# A minibinder for a Halanaerobium thiamine-binding domain protein

The target was a thiamine-binding protein domain-containing protein from Halanaerobium.

Target sequence: MLERSDLMKAAVDIQCLPLGAVAKEEIYALVDQAIKVIEKAGHDYTVSAFSTTIEGDLEEIWATALEAHLAVQKAAGSNVISYLKLATGPELGTTAEKLARQVKAKEDE

Starting binder sequence: MPELSFEELLDAMKEAAEAVDDDDPEPVEARFTDEDGDTDIEIFVQPDPDDEDGDNVIIEIIIRTFPNN

Backbone model:
Amino acid sequence: MLERSDLMKAAVDIQCLPLGAVAKEEIYALVDQAIKVIEKAGHDYTVSAFSTTIEGDLEEIWATALEAHLAVQKAAGSNVISYLKLATGPELGTTAEKLARQVKAKEDE
Amino acid sequence: MPELSFEELLDAMKEAAEAVDDDDPEPVEARFTDEDGDTDIEIFVQPDPDDEDGDNVIIEIIIRTFPNN
């Protein structure tokens, strides 16, 4: 059974997609607005080719993700869709810790 | 708008996550639209498949914001 206190830590993968942009340079500039919001918030984050991963407290991460989404929408002036995938719970590890667990499981074969 | 909607959304997300039942594999769904209807949020909560014996959850959220034309 999941308890409410176990939801205070999270890892989030966020993608912000401005739907009205026509050029990839325009899209990249708008996505940079989301990354600036995340960077300014001071979270542990990693930028990848298609998304940004943030780790920390769920409530703070959600506030940052929403702010990033709205910053992109304001800059674009068009429809924006954002996809968030969050992992939260009592046994949540960092991305590096999850990778280490996968390597260990393979070795035990 | 965002501050009031944010608190309600966070509470809904936490309540949906608390409602997840490991014996029932179906995702718990919630939906939120702000007072002006400019932002639509869908939330889907399911057990974390990589945490088979634990209580971790995966939450998928889709946020759509439509500007006034």

All structures and binding outcomes were computed, and none was measured.

## Helix 1 and strand 3

The first candidate carried A17I, replacing an alanine in binder helix 1 that rested against target L7. With A17I in place, the binder was predicted to outbind the starting design, and it became the incumbent. The isoleucine only grazed target L58 and T88, so the benefit may have been indirect: binder L10 now met target W62, and binder D48 and N56 hydrogen-bonded to target T95.

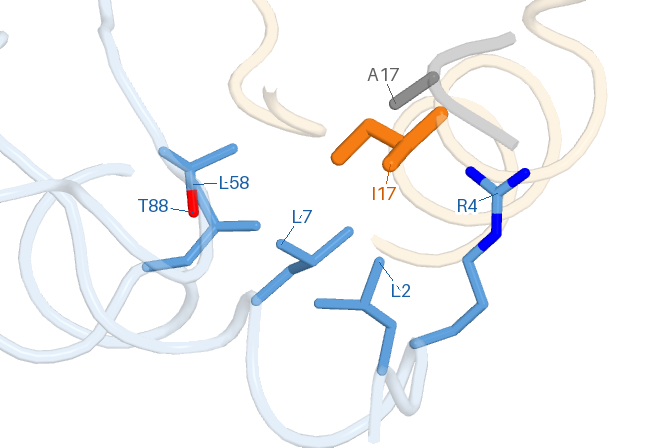
A17I, with the old side chain in gray, the new one in orange, and target L7, L58 and T88 in blue. Only one of the repeated predictions is pictured each time, with dashes for its possible hydrogen bonds; some don't hold up in repeat predictions, and the text doesn't count them.

D55L+I63F changed a loop aspartate beside target P90 and a strand 3 isoleucine packed against target W62, H69 and L84. Modelling indicated impaired binding, and both mutations were dropped. The leucine still met target P90, while the phenylalanine gained target L66 but lost W62 and L84. The ring may have fitted poorly, although neither mutation was tested alone.

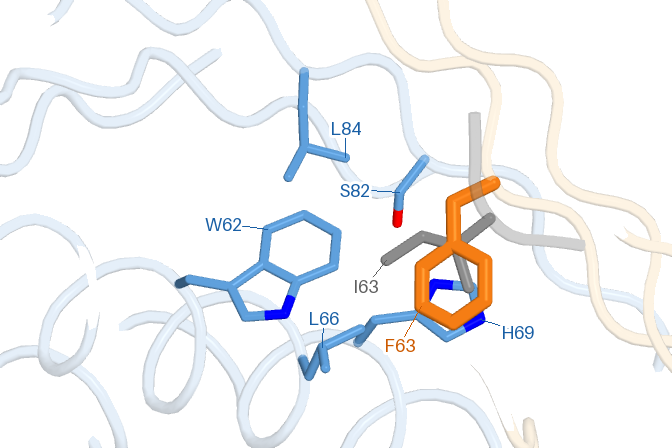
I63F among target W62, L66, H69 and L84.

I59V+T65S shortened two strand 3 residues. The isoleucine lay against target L86, while the threonine touched target Q73 and hydrogen-bonded to H69 and the V80 backbone. Neither candidate nor incumbent emerged as the better predicted binder, so the incumbent stayed. Both smaller residues kept these contacts, suggesting that the lost methyl groups were dispensable.

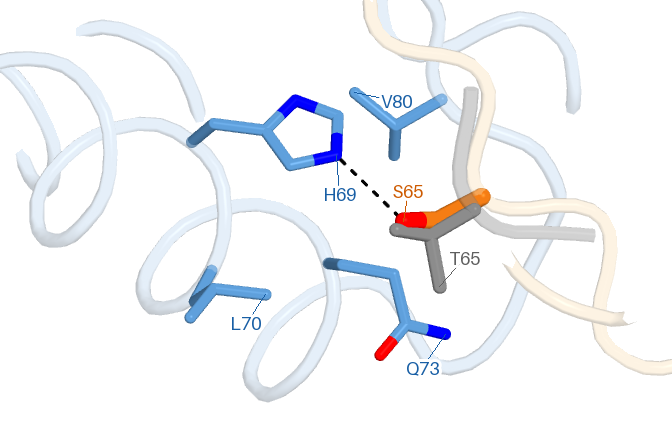
T65S beside target H69, Q73 and V80.

T65L replaced the same threonine, and its hydroxyl near target H69, with a larger hydrocarbon. In the model, this candidate seemed to bind less strongly than the incumbent, and it was discarded. Leucine lay against target H69 but bonded to neither H69 nor the V80 backbone. Since serine had been tolerated, the site probably suited a small, hydroxyl-bearing residue.

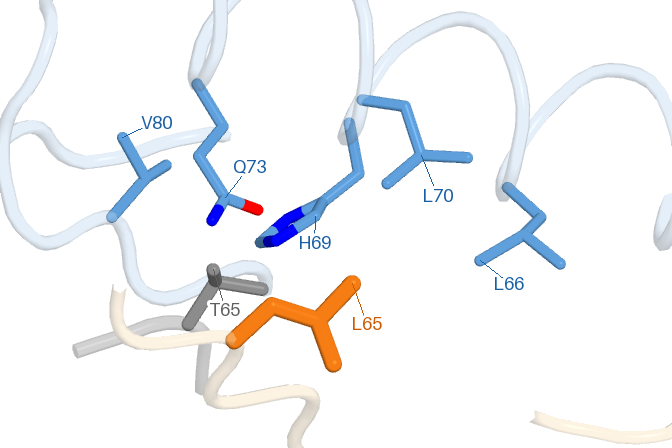
T65L beside target H69, L70, Q73 and V80.

## The loop before strand 3 and the polar contacts

N56D put a charge on a loop residue that touched target G89 and E91 and hydrogen-bonded to T95 and the E91 backbone. The computed interface was likely as good as the incumbent's, and the mutation was not kept. Aspartate lost both hydrogen bonds but formed a salt bridge with target K98, plausibly an even exchange.

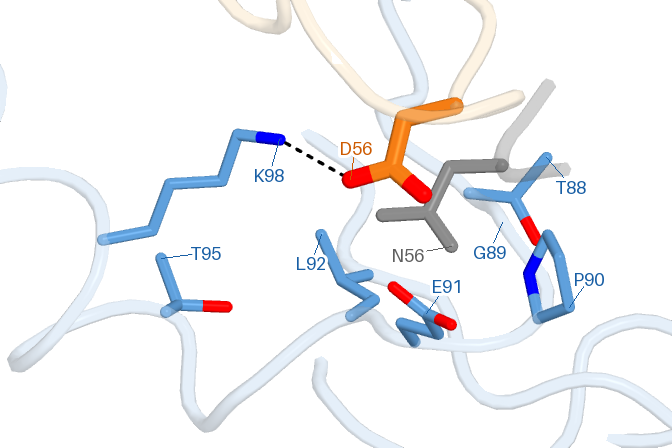
N56D near target G89, E91, T95 and K98.

E15D+T65S shortened a helix glutamate with no lasting target contact and revisited the threonine bonded to target H69. The pair was predicted to be neutral and was set aside. The aspartate found no steady partner, and serine again preserved the bonds to target H69 and V80, consistent with the hydroxyl being the useful feature.

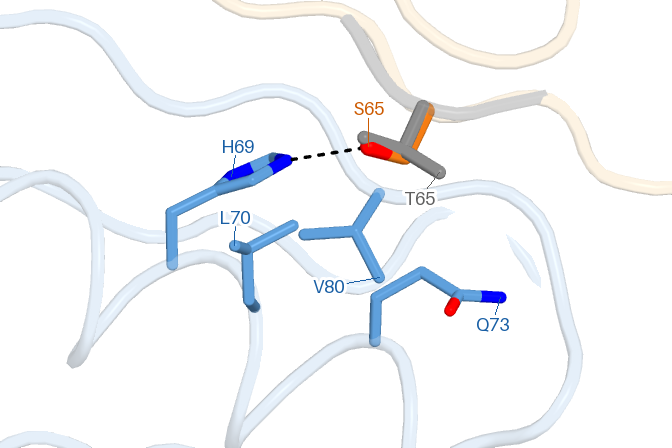
T65S with target H69, L70, Q73 and V80.

M1G+K14L altered the first binder residue, which had no stable target contact, and a helix lysine that brushed target E59. With both in place, the modelled binder appeared to outbind the incumbent and replaced it. Glycine remained unengaged, while leucine settled against target R4. Removing a positive charge near that arginine and offering it a nonpolar surface may have helped, but the mutations were not separated.

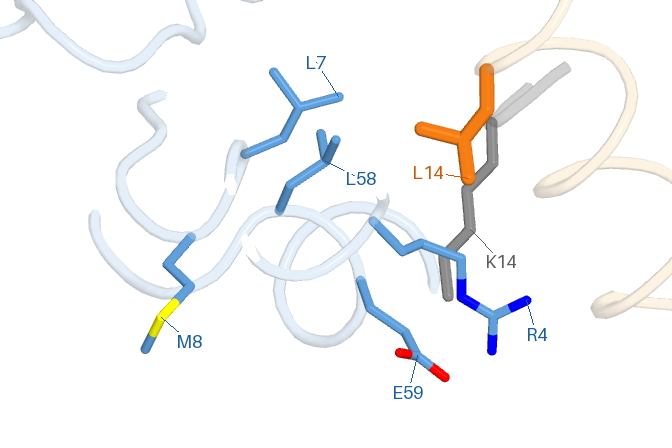
K14L near target R4, M8 and E59.

N56D+R64A changed the asparagine lying along target T88, G89 and E91, and a strand 3 arginine resting on target I81. The model returned unaltered binding, and the incumbent stood. Aspartate retained only target G89, and alanine scarcely reached H69, V80 or I81. The contacts did not explain why these losses were tolerated.

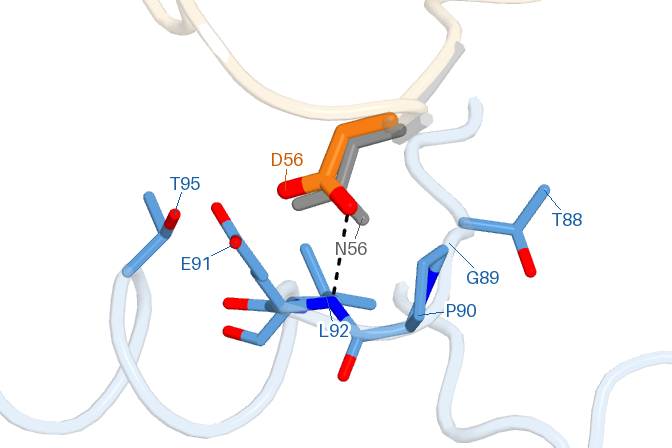
N56D beside target T88, G89 and E91.

## The surfaces around target W62 and R4

F6Y+L9F enlarged two helix residues that touched target W62, the phenylalanine also meeting E59 and A63. Prediction favored neither this candidate nor the incumbent, which was retained. Both new rings contacted target W62, and tyrosine added a hydrogen bond to the target E59 backbone. The extra bulk and bond apparently offered no net advantage.

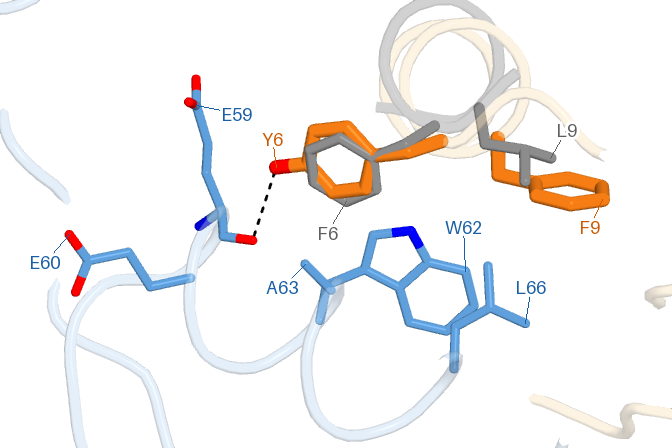
F6Y+L9F against target E59, W62 and A63.

D11E lengthened a helix aspartate that formed a salt bridge with target R4. The candidate was expected to bind about as strongly as the incumbent and was not adopted. Glutamate kept the bridge, suggesting that the flexible arginine could accommodate either length.

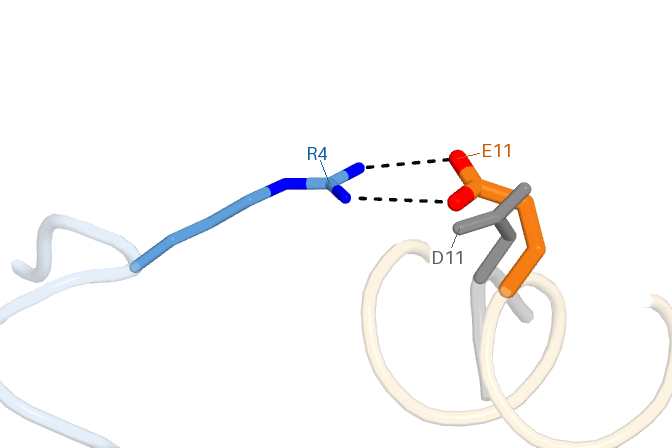
D11E beside target R4.

D55S+I63T replaced the aspartate beside target P90 and the isoleucine among target W62, H69 and L84, whose backbone paired with S82. The predicted interface was far worse than the incumbent's, and the pair was rejected. The binder took a different pose, with the serine backbone bonded to target T88. Threonine paired with target V80 and hydrogen-bonded to H69 and Q73, much where binder T65 had sat. A polar residue at this hydrophobic site may have encouraged the strand to slip out of register.

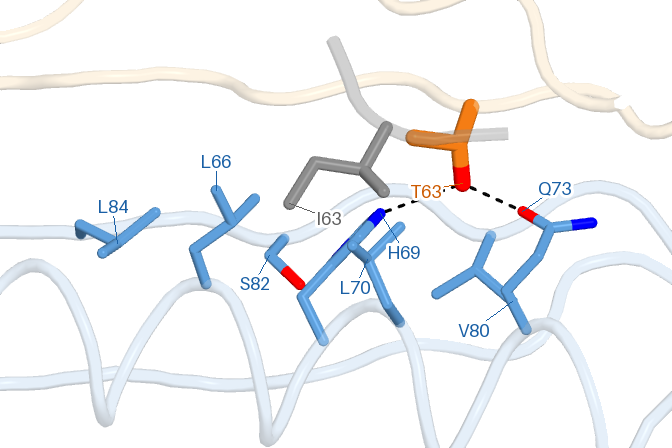
I63T with target H69, Q73, V80, S82 and L84.

## The binder sheet and its tail

D34M+E60D changed a strand 1 aspartate without a steady target partner and a strand 3 glutamate that only skimmed target L84 and K85. The pair was predicted to benefit binding and was carried forward. Methionine reached target L66, and the new aspartate formed a salt bridge with target K85. The added hydrophobic contact, the charge pair or both could have been responsible.

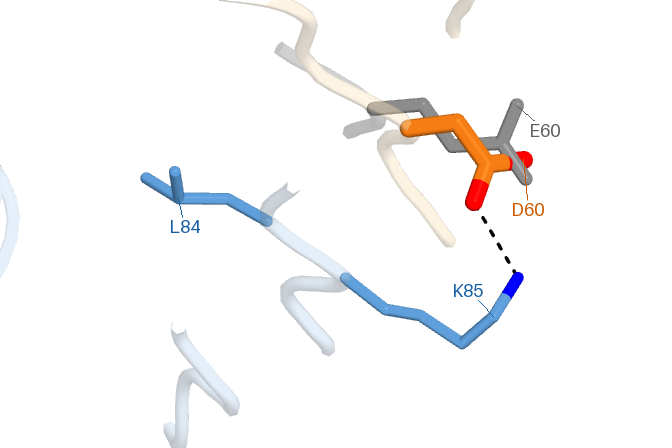
E60D beside target L84 and K85.

T65P+F66K replaced the threonine bonded to target H69 and V80, and a phenylalanine covering target L19, N79 and I81. With these mutations, the binder was predicted to underperform the incumbent, which remained. Proline touched only target N79, and lysine held no lasting contact. Proline has neither a hydroxyl nor a backbone amide hydrogen, and lysine is a poor substitute for an aromatic ring, so either could have contributed.

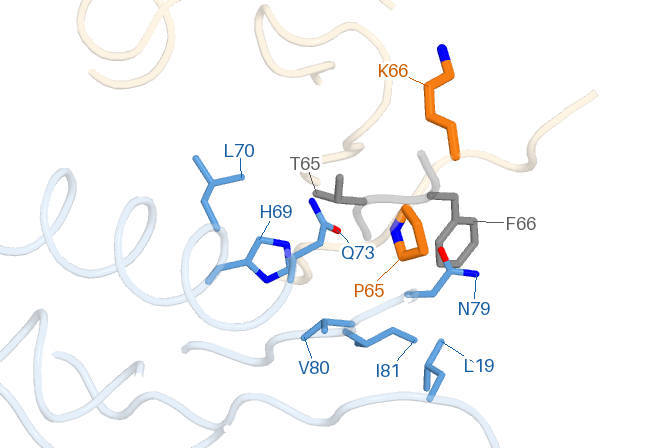
T65P+F66K near target L19, H69, N79, V80 and I81.

## The polar edge of helix 1

L9S+E15D altered a leucine in marginal contact with target W62 and L66, and the unengaged helix glutamate. Modelling indicated improved binding, and this candidate became the incumbent. Serine hydrogen-bonded to target W62, aspartate formed a salt bridge with target R4, and binder F6 gained contact with target E59. E15D had made no such bridge earlier, so its behavior probably depended on the surrounding sequence.

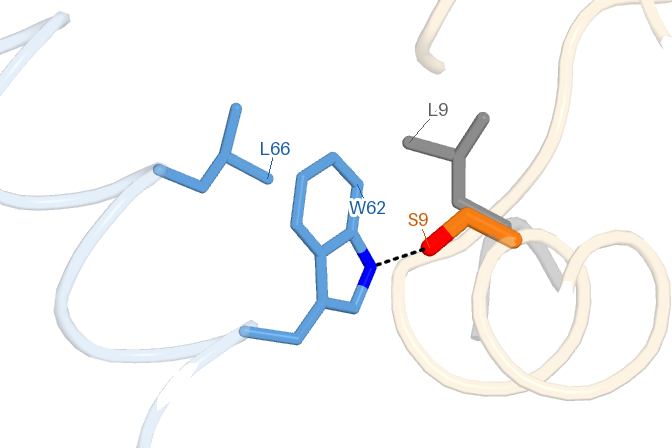
L9S beside target W62 and L66.

D11E+D15S changed two aspartates that both formed salt bridges with target R4. Of candidate and incumbent, neither was the better predicted binder, and both aspartates were kept. Glutamate preserved its bridge, whereas serine made no steady contact. The bridge from binder position 15 therefore seemed dispensable, perhaps because the arginine had other acidic partners.

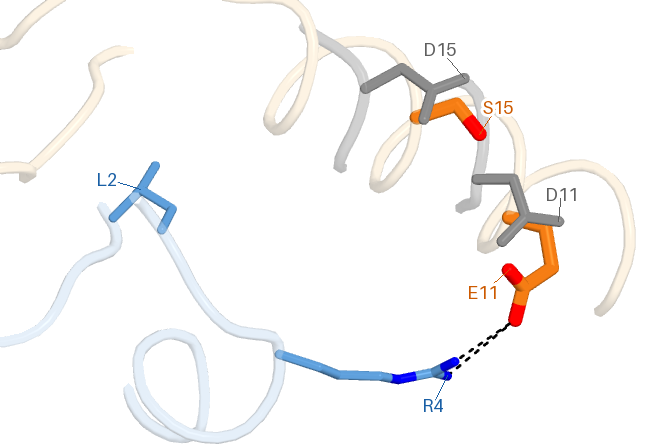
D11E+D15S near target L2 and R4.

## Hydrophobic contacts and the adjoining loop

I58T+I63S made two strand 3 isoleucines polar. The first lay against target K85 and A87, and the second against target W62, L66, H69 and L84. The candidate was predicted to bind far less strongly than the incumbent and was discarded. The pose shifted, and threonine retained only target K85. Serine bonded to target H69 and Q73, its backbone pairing with V80 instead of S82. The resemblance to I63T implicated binder position 63, although each candidate carried a second mutation.

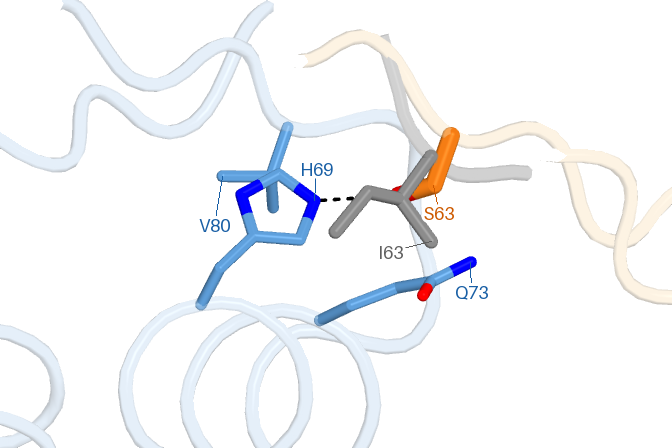
I63S near target H69, Q73 and V80, with the old binder overlaid on the new pose.

M13I+N56I replaced a helix methionine touching target L58 and W62, and the loop asparagine bonded to target E91 and T95. The computed interface was likely equal to the incumbent's, and neither mutation was kept. Binder I13 retained target W62, while binder I56 exchanged its polar contacts for packing against target L92, which may have offset the losses.

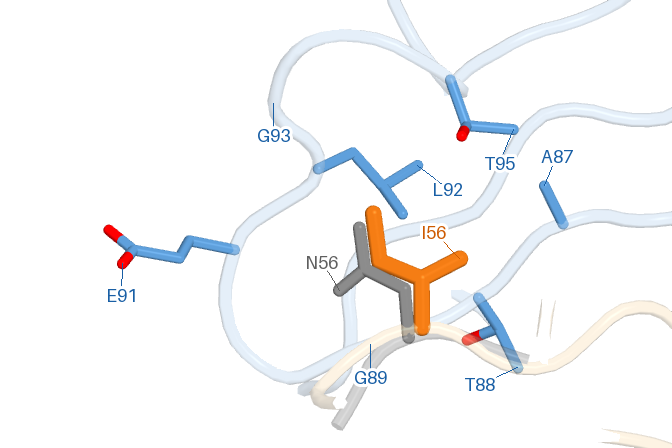
N56I near target G89, E91, L92 and T95.

## The interface as a whole

The best design carried M1G+L9S+K14L+E15D+A17I+D34M+E60D. It was predicted to bind far better than the starting design, and its interface was modelled with confidence.

Final binder sequence: GPELSFEESLDAMLDAIEAVDDDDPEPVEARFTMEDGDTDIEIFVQPDPDDEDGDNVIIDIIIRTFPNN

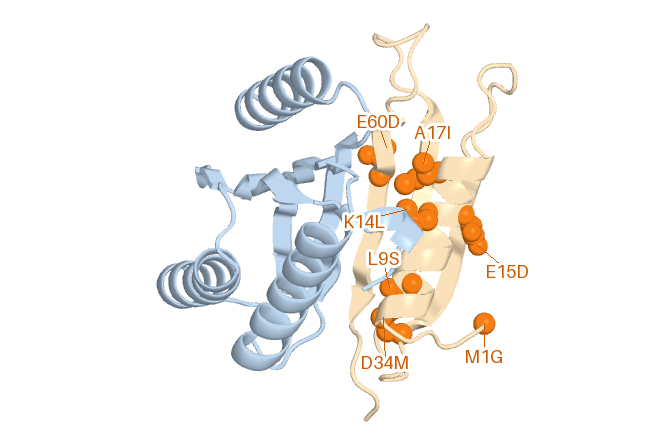
The final complex, with the target in pale blue, the binder in pale orange and the mutated side chains as orange spheres.

The predictions favored a binder strand whose positions 57, 59, 61, 63 and 65 paired through the backbone with target T88, L86, L84, S82 and V80. Binder position 63 was best served by isoleucine, facing target W62, L66, H69 and L84, and position 65 by threonine or serine, bonded to target H69. Hydrophobic binder residues F6, L10, M13, I41 and I61 surrounded target W62, while binder F66 covered target L19, N79 and I81.

The favored design also placed isoleucine at binder position 17, acidic residues and binder L14 around target R4, binder S9 against target W62, binder M34 on target L66, and binder D60 opposite target K85. Of the retained mutations, only A17I was tested alone. Binder positions 11, 56 and 64 tolerated the substitutions tried. The predictions disfavored candidates with a small polar or aromatic residue at binder position 63, leucine at 65, or proline at 65 combined with lysine at 66.